# A nanobody on the helix and strands of a fungal DRBM domain

The surface this nanobody covers combines a helix, neighbouring β-strands and a C-terminal tail, and much of it is nonpolar. It belongs to a DRBM domain-containing protein from the fungal order Cantharellales, and the sequence may represent just one domain.

Target: MPGTGRTYSAHVFGGYSRQLNNYIQSTRGRHTITWEEYPSGELHRLIWTVVIRVDGYPYGSGADYRKNIARDQAAMIALMTLGVIPVQYPY

Starting nanobody: QVQLQESGGGLVQAGGSLRLSCAASGTISRFDFMGWYRQAPGKQREWVAGINSAGITFYADFVKGRFTISRDNAKNTVFLQMNSLKPEDTAVYYCNRLIFSGSSVESPWGKGTQVTVSS

Predicted starting complex, target first:
Amino acid sequence: MPGTGRTYSAHVFGGYSRQLNNYIQSTRGRHTITWEEYPSGELHRLIWTVVIRVDGYPYGSGADYRKNIARDQAAMIALMTLGVIPVQYPY
Amino acid sequence: QVQLQESGGGLVQAGGSLRLSCAASGTISRFDFMGWYRQAPGKQREWVAGINSAGITFYADFVKGRFTISRDNAKNTVFLQMNSLKPEDTAVYYCNRLIFSGSSVESPWGKGTQVTVSS
């Protein structure tokens, strides 16, 4: 049955920000990338939302209580949008 | 336990429109990313569009304004409005939900719905 979900550990998840940075460097400045970080929610425990824009368009987004996790989620989505990584699954 | 149910596929002539739906059962999450993927015979599954829980939308470059993703958070349902369909859009369309829980992600998939665009 295609579509079975999968859980990934934090160490696997932490690699997407590095992979995105590497990819953008490989384009030698042909793309403009920005990282937007927004706090929200309750004062004692803020939620960080990260939006990645490539050439002005939203390419990825993530959200978490920890900023670095939200950034890595956003990077994973951006890499999928760019076609750099395949969809996340095993069958 | 999250399950996904796609609907709305079918046969349509080039230039036509279809609206896909995906209902997700289970716990509503503020930290999810729902989206559509497609797979044509003999090709790898490719991402089409996504939307986060805040309603920010994301599209693959090939969409070029022809598809619109939206969601109803109260019903945990995502939609894909597909306009100006082309024969190359023929594929099985899969719904996917990335459910983020700290450093973990769950990625359940639906069974897919067939979209066929005739010349």

Residues are numbered sequentially along each chain, without an antibody numbering scheme. All structures and binding effects here come from computation rather than experiment.

Initially, binder F31, N52 and F58 face the target's strands, binder F33, W47, L98 and F100 rest on its helix, and binder Y37, R45 and W109 meet its tail. Each variant adds binder mutations to the current lead, the best design so far, and is compared with it.

## CDR3 beside the target's termini

S107F, in CDR3, sends computed binding down. The original serine only grazes Q88 in the target's tail, and the phenylalanine variant has no reliable pose. A large ring may be hard to accommodate here.

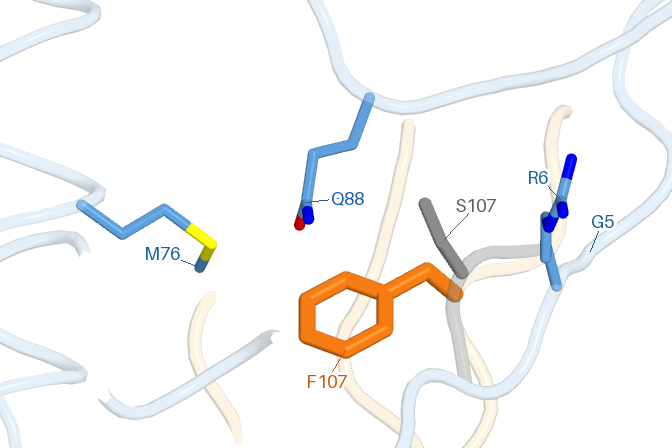
S107F laid onto the earlier pose near target R6, M76 and Q88, with the old side chain gray, the new one orange and target residues blue. The close-ups each come from a single predicted structure, whose polar contacts are dashed; the discussion ignores those that don't recur across predictions.

Computed binding also goes down with S107R. Arginine could in principle hydrogen-bond to target Q88, but again no dependable pose emerges. Since an aromatic and a charged replacement both lose, size is a plausible common cause, and S107 stays.

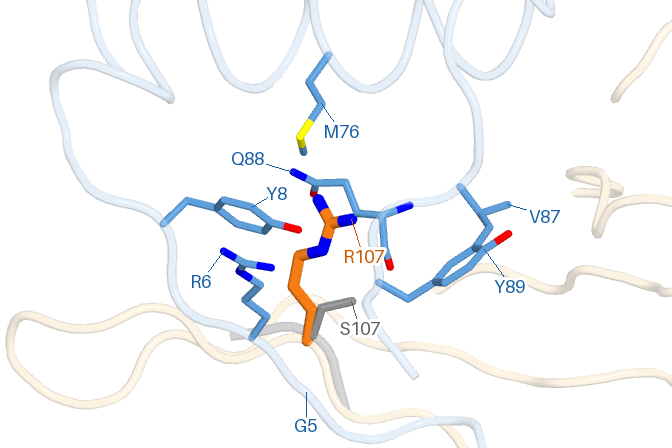
S107R laid onto the earlier pose near target R6, Y8, Q88 and Y89.

S104N leaves computed binding about the same. The CDR3 serine has no consistent partner, whereas asparagine lies against target T7. This added touch near the N-terminus brings no evident benefit, and the starting design remains the lead.

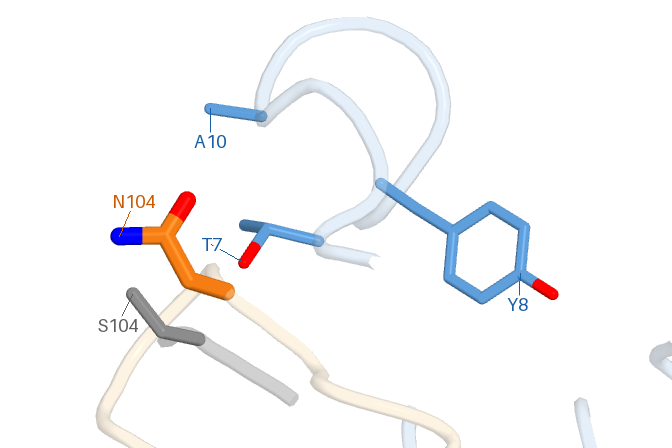
S104N with target T7, Y8 and A10.

## The strands and the helical face

With F58M in CDR2 and F100Y in CDR3 together, computed binding goes up. The flexible methionine keeps phenylalanine's contacts with target P58, Y59 and G60, and trades S61 for I77. The tyrosine retains target Q73 and M76 and also reaches F13, Y16, I69 and D72, a mixed patch suited to a ring with a polar tip.

The pose shifts, bringing binder I56 onto target S61 and binder L98 onto target M80, while the backbone of binder S101 hydrogen-bonds to target R66. Neither mutation can be credited alone, and both pass into the new lead.

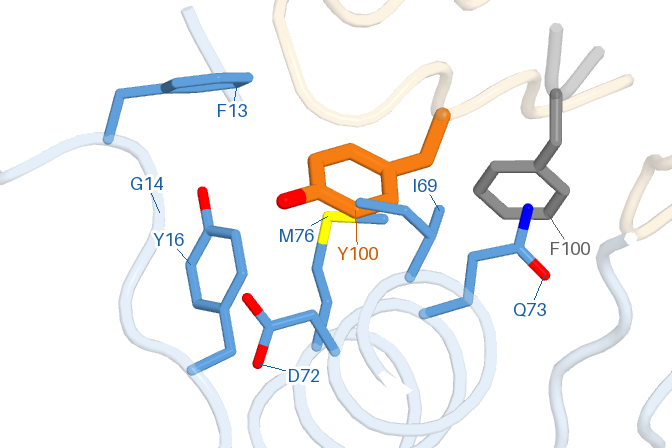
F100Y among target F13, Y16, I69, D72, Q73 and M76.

F31Q takes computed binding sharply down. This CDR1 phenylalanine lies across target I47, A63, D64 and Y65, where a strand runs into a loop. The glutamine variant cannot be placed with confidence, suggesting that a flexible amide is a poor substitute for a flat, nonpolar ring.

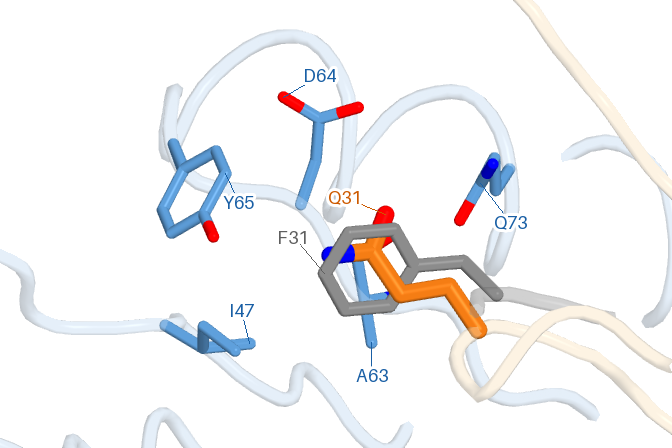
F31Q beside target I47, A63, D64 and Y65.

Computed binding holds roughly steady with V105I in CDR3. Both side chains rest against target F13 and M76, so the extra carbon finds no new partner. The lead keeps valine.

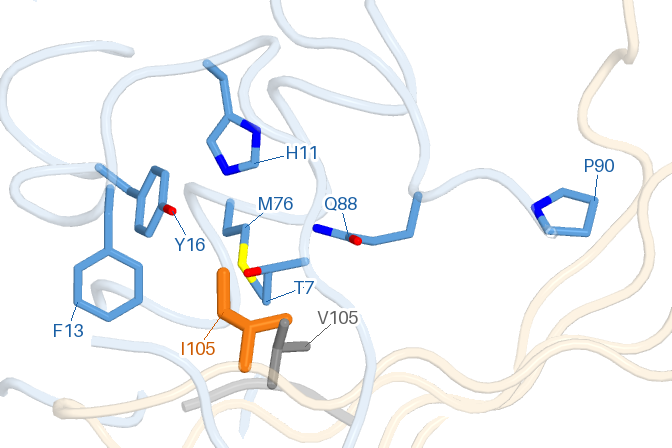
V105I near target F13, Y16 and M76.

N52D, in CDR2, moves computed binding up and is carried forward. Like asparagine, aspartate sits against S61 on a target strand and hydrogen-bonds to it. Nearby, binder M58 gains contact with that serine as binder I56 loses it. A carboxylate may accept the hydrogen bond more strongly than an amide, though the nearly unchanged contacts do not establish the cause.

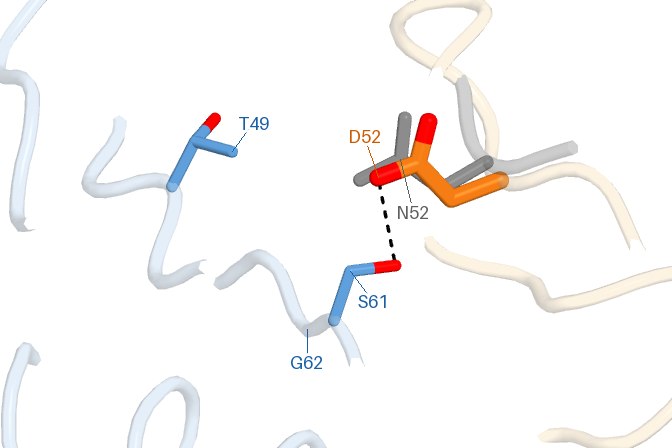
N52D with target T49, S61 and G62.

At the next position, S53L drives computed binding far down. Serine just brushes target A63, and with leucine the complex has no trustworthy pose. What looks like an opening for hydrophobic packing may be too cramped for a branched side chain. Serine is retained.

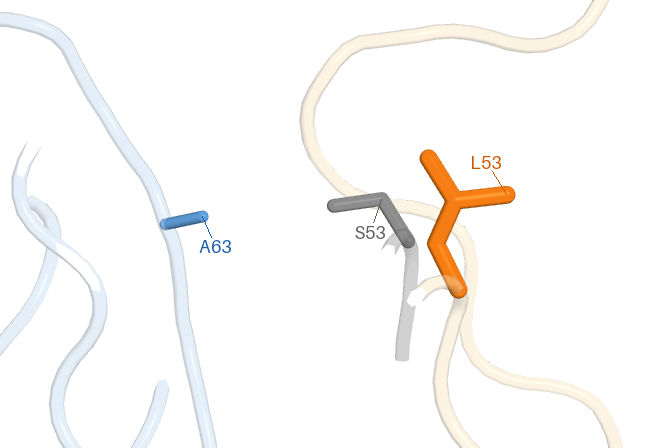
S53L next to target A63.

## CDR3 along the N-terminal segment and helix

Computed binding goes steeply down with S103N. In the current lead, the backbone of S103 hydrogen-bonds to the backbone of target V12, while the variant yields no secure pose. Asparagine has the same backbone groups, so its side chain may crowd the site or alter the loop shape that aligns them.

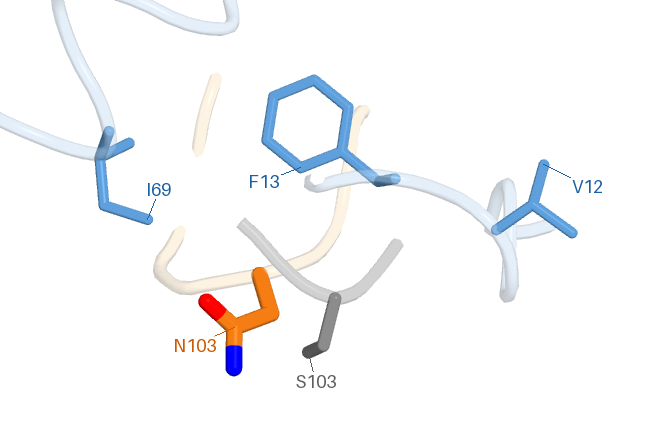
S103N near target V12, F13 and I69.

V105I, now made in the lead carrying D52, brings computed binding far down. Here valine contacts target V12 and M76 and forms a backbone-to-backbone hydrogen bond with target A10. Isoleucine contacts F13 and M76 and lacks that bond. Binder D61 gains a hydrogen bond to target Y59, but binder R45 leaves target Y89 and binder W109 loses its bond to the target's Q88 backbone.

The earlier, neutral substitution had no A10 bond to lose, which may explain the difference. V105 stays.

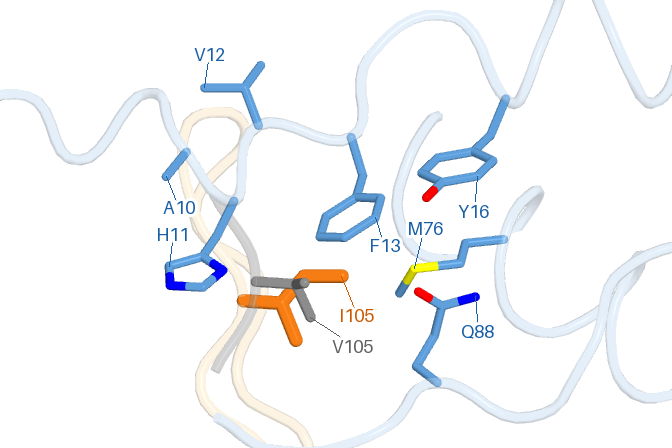
V105I among target A10, V12, F13 and M76.

Y100H pushes computed binding down. The lead's tyrosine touches target V12, Y16, I69, D72, Q73 and M76 and hydrogen-bonds to D72, whereas histidine retains only Q73. In the shifted pose, binder W47 gains contact with target M80 and a hydrogen bond to T81, and binder I56 meets target P58. Binder R45 and W109 lose packing against the tail, and binder M58 leaves target S61. The smaller ring apparently cannot span the patch, so tyrosine remains.

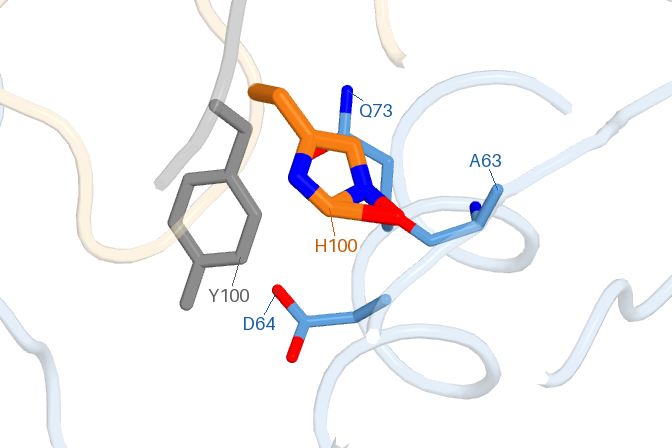
Y100H with the old binder laid onto the new pose, near target A63, D64 and Q73.

## CDR1 at the end of a strand

For F31V, computed binding goes down by a wide margin. The ring's contacts with target I47, A63, D64 and Y65 give way to an uncertain pose. Valine is nonpolar yet fares badly, as glutamine did, which suggests that the site needs the breadth of a ring as well as hydrophobicity.

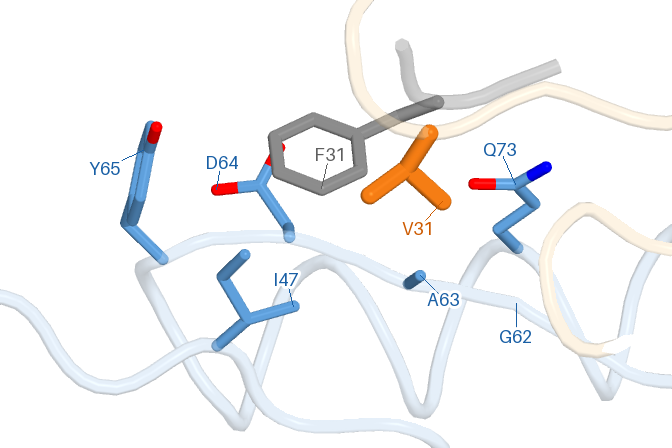
F31V laid onto the earlier pose beside target I47, A63, D64 and Y65.

## The helix around target I77

L98P, near the base of CDR3, takes computed binding up and becomes the lead. Leucine lies against target M76, I77 and M80, while proline has no persistent contact. The pose moves so that binder W47 meets target I77 and M80 and binder F33 meets target S61. Binder R45 and M58 lose target Y89 and S61 respectively, and binder W109 loses its hydrogen bond to the tail.

Proline restricts the backbone, so the gain may come from shaping CDR3 and letting other residues settle against the helix.

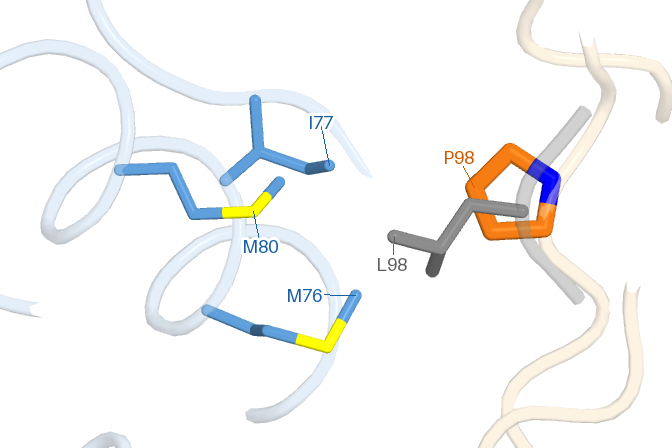
L98P facing target M76, I77 and M80.

Computed binding goes far down with P98H. Histidine does reach target I77, and the altered pose returns binder R45 to target Y89. However, binder F33 leaves target S61, and binder W47 loses a hydrogen bond to target T81. Direct contact from position 98 seems to matter less than the arrangement proline supports.

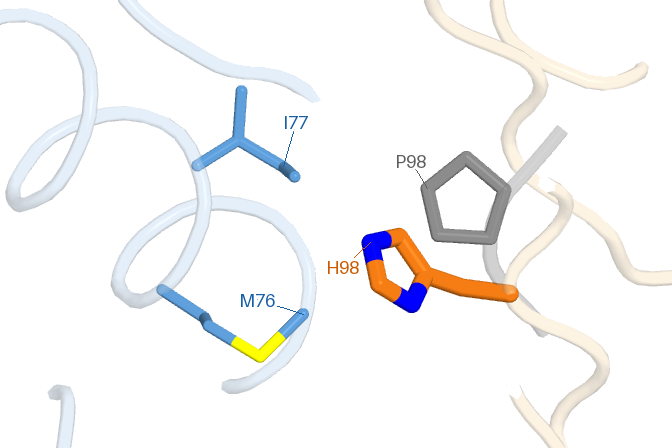
P98H beside target M76 and I77.

Pairing P98T with S101M in CDR3 also sends computed binding steeply down. Threonine touches target I77, while methionine makes no lasting contact where serine had skimmed target I69. As the pose shifts, binder M58 regains target S61, but binder W47 loses target I77, M80 and the T81 hydrogen bond. This fits a structural role for proline, although the effects of the two mutations cannot be separated. Neither is kept.

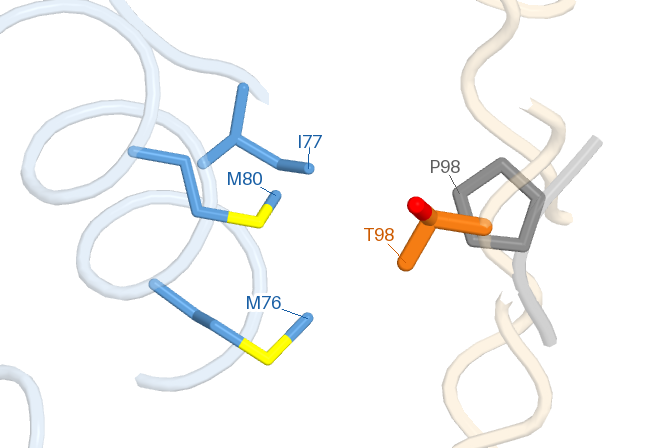
P98T with target M76, I77 and M80.

With F33K in CDR1, computed binding goes down heavily. Phenylalanine bridges target S61 and I77, linking strand and helix, and the lysine variant finds no convincing pose. Lysine would probably put a charge against nonpolar surface while covering it less well. F33 stays.

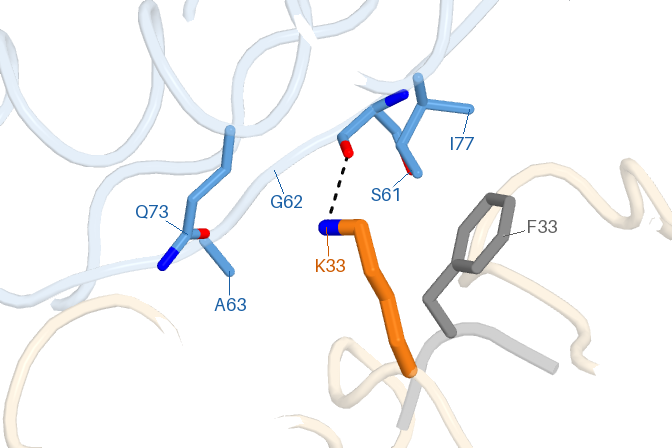
F33K near target S61, Q73 and I77.

## The C-terminal tail

I99F in CDR3 brings computed binding up and joins the lead. Isoleucine has no regular target partner, but phenylalanine lies against target Q88, Y89 and P90. Aromatic rings commonly pack well with tyrosine and proline, and this added surface appears to outweigh the loss of contact between binder W47 and target I77.

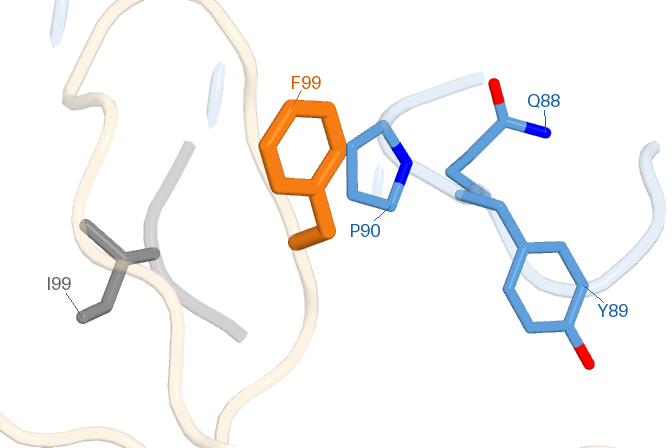
I99F with the old binder laid onto the new pose, beside target Q88, Y89 and P90.

## CDR2 across strand and helix

When D52S and Y59F are combined in CDR2, computed binding goes far down. In the lead, binder D52 touches and hydrogen-bonds to target S61, and binder Y59 only lightly meets target T81. The variant has no credible pose. Serine may be too short to maintain the bond, but the missing tyrosine hydroxyl could also matter. Neither mutation is adopted.

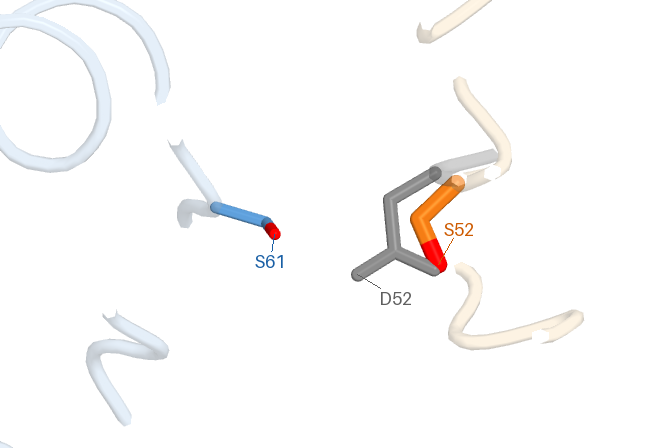
D52S laid onto the earlier pose next to target S61.

## The interface as a whole

The best design overall carries N52D, F58M, L98P, I99F and F100Y. Its computed binding is far above that of the start, and its interface is predicted with confidence.

Final nanobody: QVQLQESGGGLVQAGGSLRLSCAASGTISRFDFMGWYRQAPGKQREWVAGIDSAGITMYADFVKGRFTISRDNAKNTVFLQMNSLKPEDTAVYYCNRPFYSGSSVESPWGKGTQVTVSS

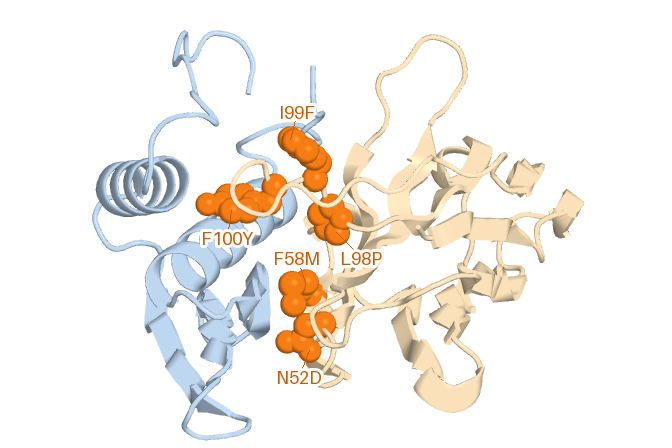
The final complex, with the target pale blue, the binder pale orange and side chains that differ from the start as orange spheres.

The predictions favor aromatic side chains spread across this surface. Binder F31 covers target I47 and Y65, binder F33 bridges target S61 and I77, and binder F99 engages the tail. Binder Y100 spans target Y16, Q73 and M76 and hydrogen-bonds to D72, while framework W47 rests on target M80 and hydrogen-bonds to T81.

On the strands, the models favor aspartate at binder position 52 as a partner for target S61. Methionine at binder position 58 covers target P58 to G60, though it was introduced only together with Y100. At binder position 98, proline is preferred, probably for the shape it gives CDR3, and in the final model it also touches target I77.

The predictions argue against smaller or non-aromatic replacements for binder F31, F33 and Y100, against enlarging binder S53, S103 or S107, and against disturbing CDR3's backbone pairing with the target's N-terminal segment. They favor nonpolar rings on the broad patches, polar groups where a hydrogen-bond partner is within reach, and a loop shape that lets both sit in place.